The target is a glucosamine/galactosamine-6-phosphate isomerase domain-containing protein from Sar, and the sequence used may be one domain of it. Its site centers on a largely hydrophobic strand, flanked by glycine-rich and polar loops.

Target sequence: MKESNLPIDDNGLPVFDLALIGVGDDGHIGSLYPNREEVLEETKWVLPVDMKSPPSITLSLPVMKNSKKIVVAACGVSDKYPQGKSEGMRRAIVAAEETLQTFPAVGLRDVATWVMDKAAASKLGEEYN

The starting design is a 63-residue minibinder: GRILIHAAERDFPTIIRFLRDQLNAELVDAEVEEDPDGTLFVFLTFEDKRGRTYTVLVILERN

All structures and outcomes here are computed rather than measured, with changes in binding reflecting how a model rates each variant's predicted interface.

At the start, the binder's fourth strand pairs with the target's backbone: binder T55, L57 and I59 hydrogen bond along target D17, L18, L20 and G22. Binder F41 and F43 cover target L59, while binder D35 and D37 hydrogen bond to target S31 and Y33, respectively. Each candidate is made from the running best and compared with it.

The first candidate carries E47→W in the binder's third strand, and computed binding is essentially unchanged. The glutamate lies against target K2, whereas the tryptophan finds no stable partner. The lysine contact therefore seems to matter little, and the starting design stays.

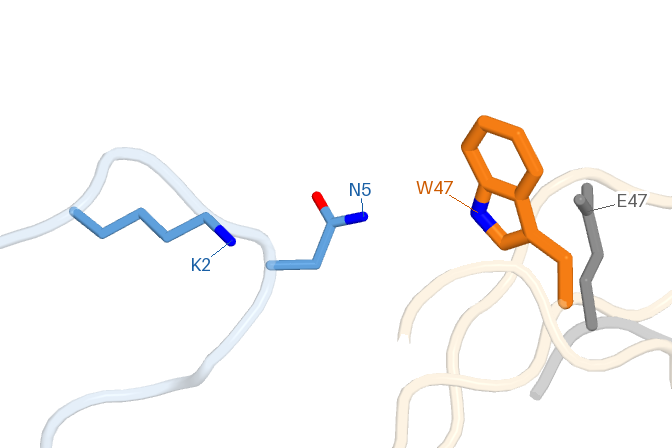
E47→W near target K2 and N5, with the old side chain in gray, the new one in orange and target residues in blue. Only one of the repeated predictions is pictured each time, with dashes for its possible hydrogen bonds; the text goes by what most predictions agree on, which may be fewer bonds.

Y54→R, in the fourth strand, scores level with the running best. The tyrosine only grazes target D17, and the arginine rests against it. A positive side chain should suit an aspartate, but no salt bridge appears, and the mutation is not kept.

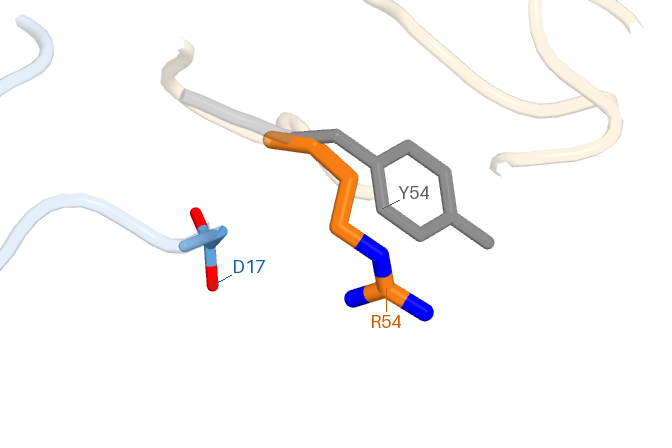
Binder Y54→R beside target D17.

With D35→Q, Y54→K and E61→P together, the modelled interaction gets much stronger. In the second strand, Q35 gives up the aspartate's hydrogen bond to target S31, reaching target S56 and I57 and bonding to the I57 backbone. Binder K54 meets target D17. In the terminal loop, P61 replaces a hydrogen bond to the backbone of target G24 with close contact to G22, V23, G24 and H28, a glycine-rich surface that plausibly suits a compact ring.

The binder also shifts, giving its D37 hydrogen bonds to target S56, although its R62 approaches the similarly charged target K52. No single mutation can be credited, and all three pass into the new running best.

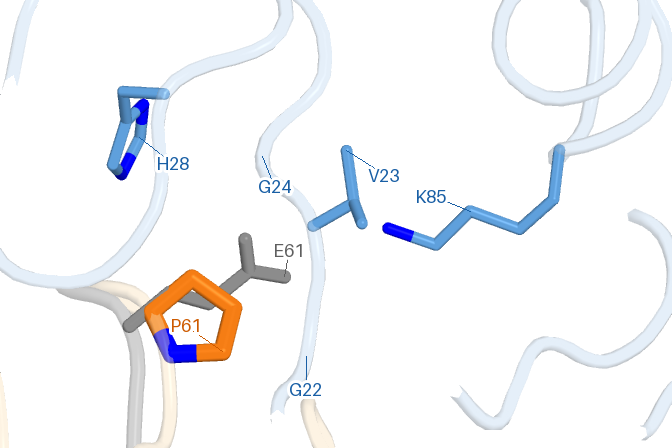
Binder E61→P with target G22, V23, G24 and H28.

D37→N, in the loop between the second and third strands, sends computed binding sharply down. The aspartate hydrogen bonds to target S31, Y33 and S56. The asparagine retains the bonds to S31 and Y33 but loses S56, and binder P61 parts from target V23. Since the side chains are similar in size, this cluster of hydroxyls probably prefers a charged acceptor to a neutral amide.

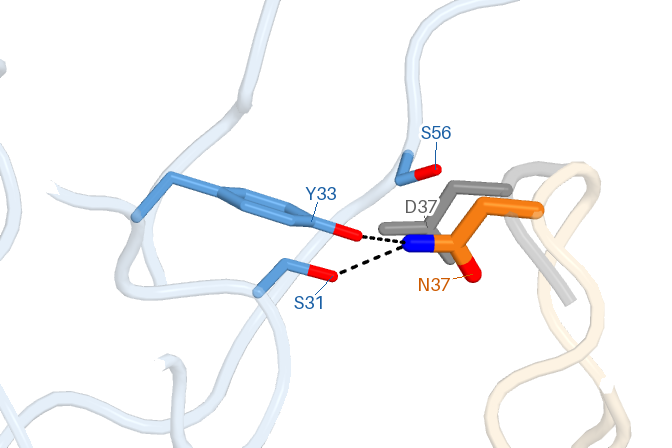
Binder D37→N among target S31, Y33 and S56.

The candidate with E31→V, in the second strand, scores above the running best and replaces it. The glutamate hydrogen bonds to the backbone of target M1, while the valine has no lasting target contact. The benefit thus looks indirect: valine favors strand conformations, and a salt bridge appears elsewhere, between binder R62 and target D26.

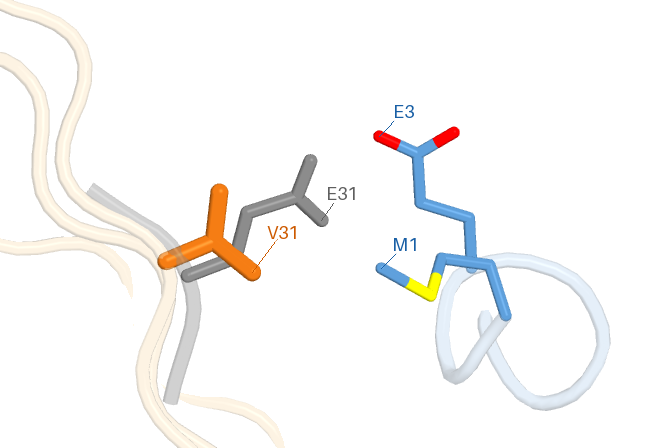
Binder E31→V near target M1 and E3.

In the same strand, D29→N leaves the modelled interaction about as strong as before. Neither side chain holds a contact with the target, which may be why removing the charge has so little effect. The running best keeps D29.

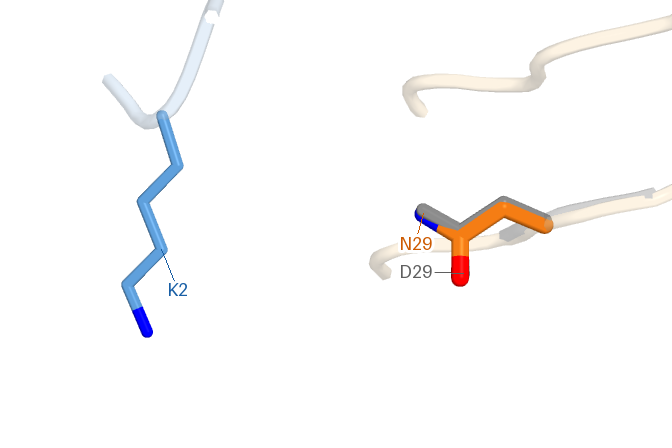
Binder D29→N shown with target K2.

I5→V shortens a side chain in the first strand, and the modelled interaction gets much weaker. The isoleucine touches target A73, whereas the valine lies against target L20. The longer side chain may help seat this strand, but the exchange of contacts does not explain so large a loss.

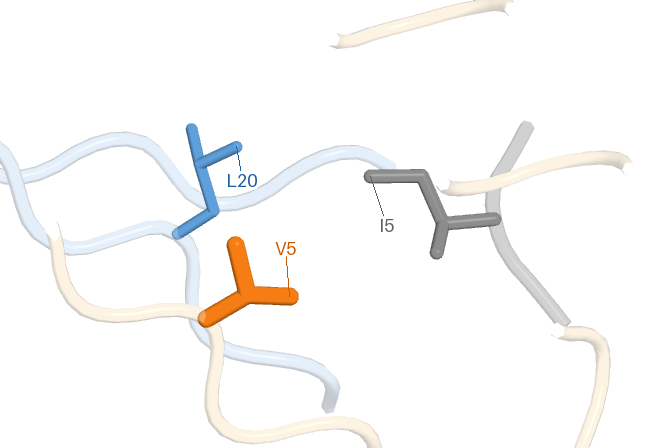
I5→V near target L20, with the old binder laid onto the new pose.

Computed binding goes down with E9→N, in the loop after the first strand. The glutamate hydrogen bonds to target S78, and the shorter asparagine has no consistent partner. Giving up a contact here without a local replacement is the likely cost, even though binder L19 now reaches target L20.

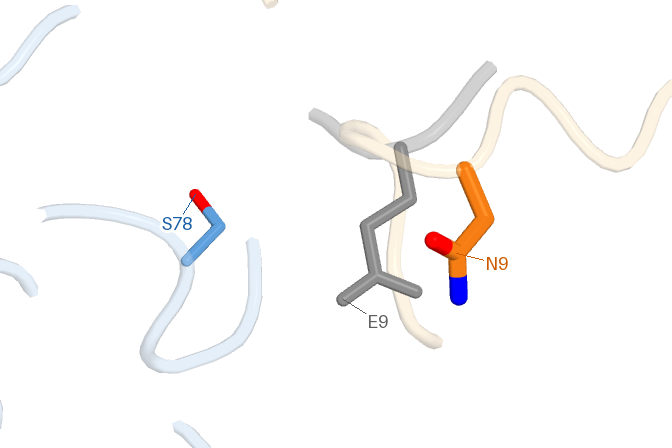
Binder E9→N beside target S78.

R62→F, in the terminal loop, scores below the running best. The arginine pairs with target D26 and lies along H28 and Y33, while the phenylalanine settles against target L20, I21, G22 and A73 in a shifted pose. Binder T39 loses its hydrogen bond to target S31, and binder D37 and P61 also give up contacts. The new hydrophobic contact apparently fails to repay these disturbances.

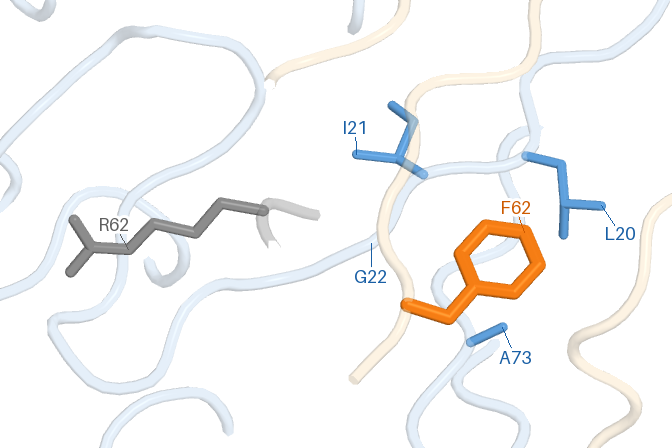
R62→F with target L20, I21, G22 and A73, the old binder laid onto the new pose.

Combining L19→Y, Q35→T and T45→D makes no appreciable difference to computed binding. In the helix, Y19 touches target L18 as the leucine does. Binder T35 trades the hydrogen bond to the target's I57 backbone for one to S56, and D45, in the third strand, only brushes target S4. The binder moves, pairing its G1 and R2 with the backbone of target R109 and A112 but losing its R62 salt bridge. Gains and losses may cancel, and none of these mutations is kept.

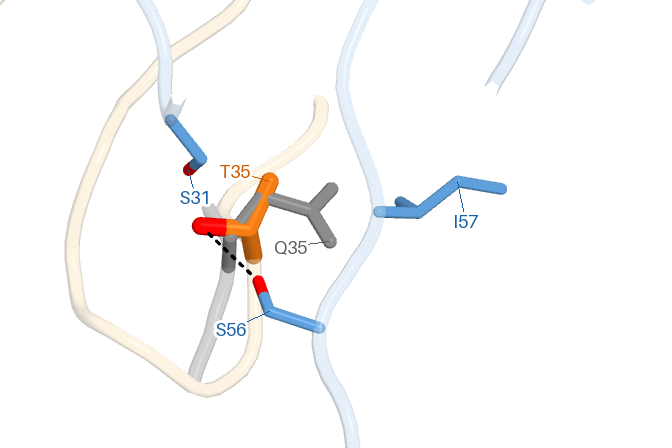
Binder Q35→T near target S31, S56 and I57.

A candidate bearing Q22→F, D37→S and R62→L scores far below the running best. In the helix, F22 leans on target L18 and K69 but cannot make the glutamine's hydrogen bond to K69. Binder S37 scarcely reaches target S31, Y33 and S56, and binder L62 loses the salt bridge to target D26 with nothing in its place. The pose shifts as well. Lost polar contacts are a plausible cause, though each mutation's share is unknown.

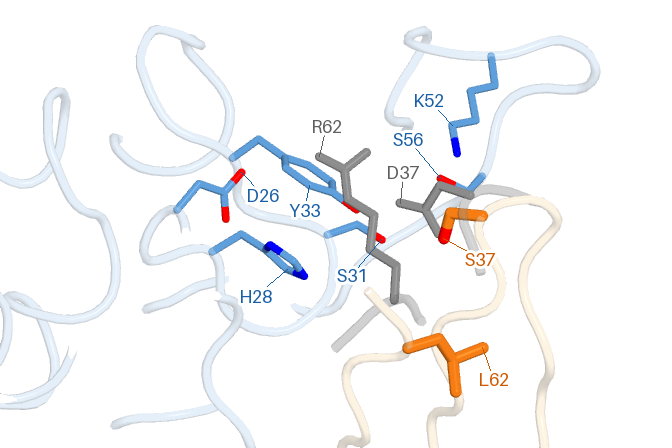
Binder R62→L and D37→S with target D26, H28, S31, Y33, K52 and S56.

The modelled interaction gets weaker with I15→V, T55→I and P61→D. Helix position 15 stays at the fringe of target L20. In the fourth strand, I55 gains contact with target F16 but lacks the hydroxyl that bonds to D17, and its backbone pairing with L18 disappears. Binder D61 hydrogen bonds to target H28 instead of covering G22 through G24, and the shifted binder loses its R62 salt bridge. Any of these losses could contribute.

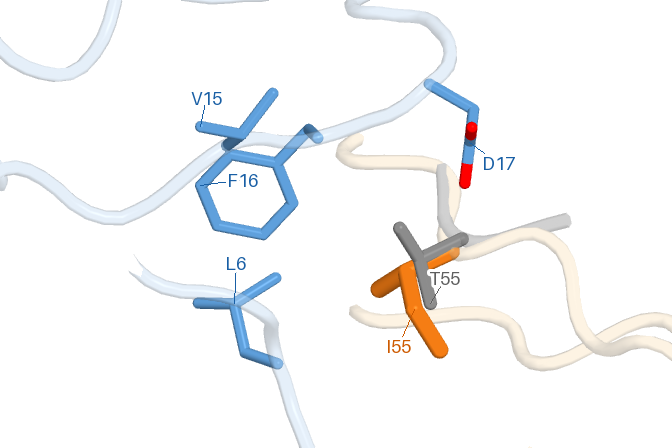
Binder T55→I among target L6, V15, F16 and D17.

D37→A lowers computed binding. The alanine's backbone still bonds to target S56, but its methyl group cannot accept hydrogen bonds from target S31, Y33 or S56. This again suggests a preference for the carboxylate, although the contacts do not explain why alanine costs less than asparagine.

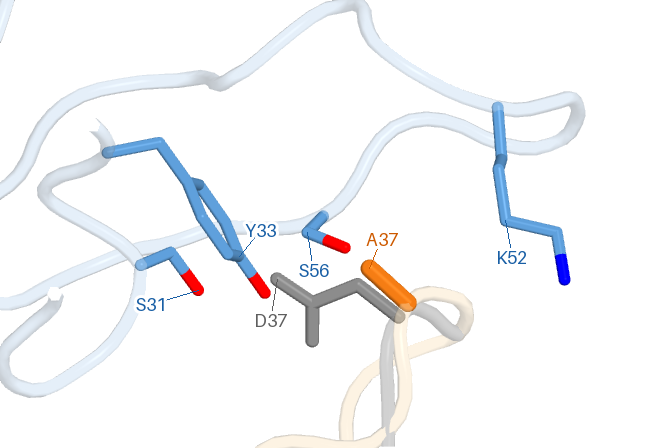
Binder D37→A with target S31, Y33, K52 and S56.

When I5→D, D37→S and L57→V are made together, computed binding falls steeply. The binder can no longer be placed reliably, so only the old contacts offer clues. A charge replaces the isoleucine beside target A73, and the carboxylate serving target S31, Y33 and S56 is gone. The fourth-strand leucine that fits against target F16, A19 and L59 is also shortened. These effects cannot be separated.

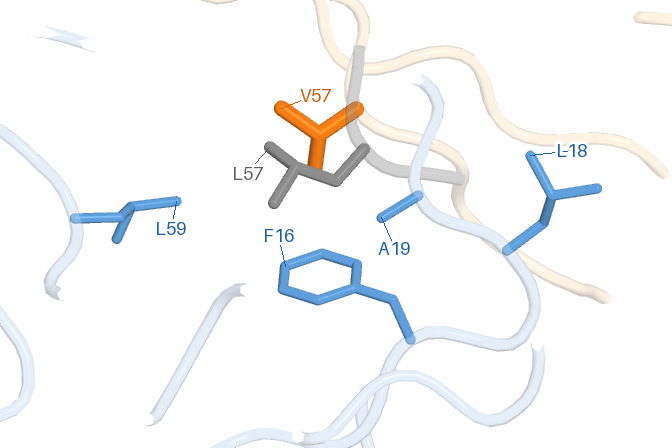
L57→V with target F16, L18, A19 and L59, the variant laid onto the earlier design's pose.

E9→M strengthens the modelled interaction and joins the running best. The hydrogen bond to target S78 is lost, but the methionine rests against target L20 and V115, and its backbone bonds to that of G76. Unlike asparagine, this long nonpolar side chain seems to offer a worthwhile replacement. The binder shifts, pairing its G1 and R2 with the backbone of target R109 and W114 and bringing its I3 against target Y128. The R62 salt bridge disappears, so it is evidently dispensable in this pose.

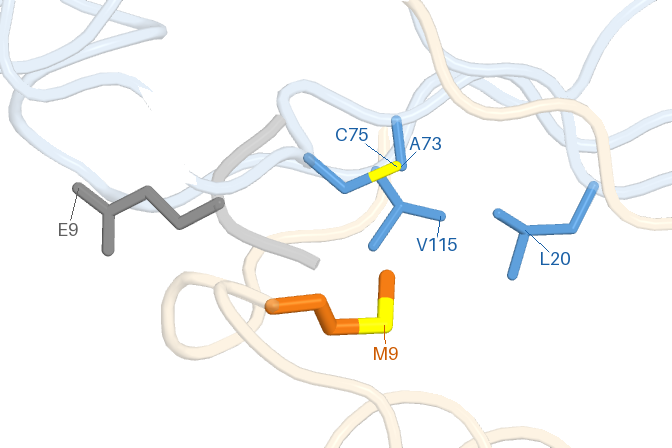
E9→M with target L20, A73, C75 and V115, the old binder laid onto the new pose.

The combination of R2→Y, I15→L and F18→A scores below the running best. Binder Y2 contacts target K69, V71 and V115, but the arginine's backbone pairing with A112 and W114 is lost. In the helix, L15 remains marginal to target L20, while A18 gives up the phenylalanine's contacts with target L20, V71 and V115. As the pose changes, binder G1 and L4 also lose backbone bonds. Both the unpaired strand and the missing ring may contribute.

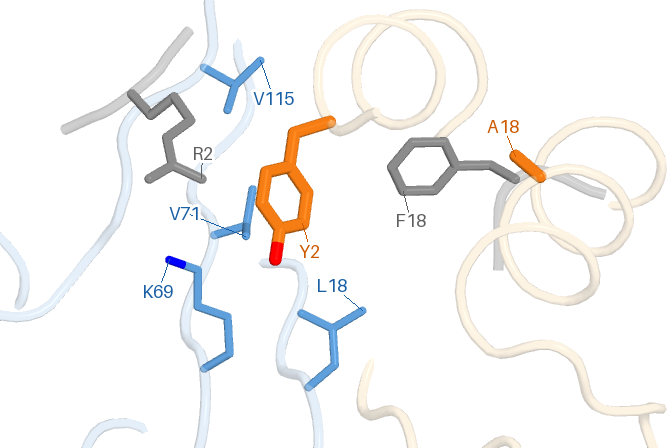
R2→Y and F18→A with target L18, K69, V71 and V115, the old binder laid onto the new pose.

The best design overall carries E9→M, E31→V, D35→Q, Y54→K and E61→P. Its interface is confidently predicted, and its computed binding is far above that of the start.

Final sequence: GRILIHAAMRDFPTIIRFLRDQLNAELVDAVVEEQPDGTLFVFLTFEDKRGRTKTVLVILPRN

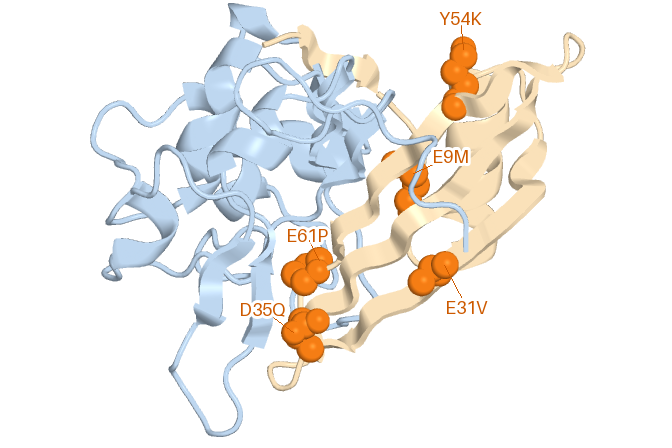
The whole final complex, with the target pale blue, the binder pale orange and side chains that differ from the start as orange spheres.

Against this target, the predictions favor backbone pairing along two stretches: binder residues 55 to 59 with target D17 to G22, and the binder's first residues with target R109 and A112 to D117. Hydrophobic side chains surround these pairings. Binder M9 and F18 cover target L20 and V115, while binder F41, F43 and L57 gather around target L59.

The clearest polar preference is for aspartate at binder position 37, facing target S31, Y33 and S56. Single mutations also favor isoleucine over valine at binder position 5, methionine at 9, valine over glutamate at 31, and arginine over phenylalanine at 62. Binder Q35, K54 and P61 are supported only as a group, and the case for keeping F18 and T55 likewise rests on combined mutations.

The predictions argue against replacing binder D37, trimming I5, putting a short amide at position 9, or adding hydrophobic contact at the expense of the established hydrogen bond network. The changes tried at the peripheral binder positions 29 and 47 bring no expected gain in binding.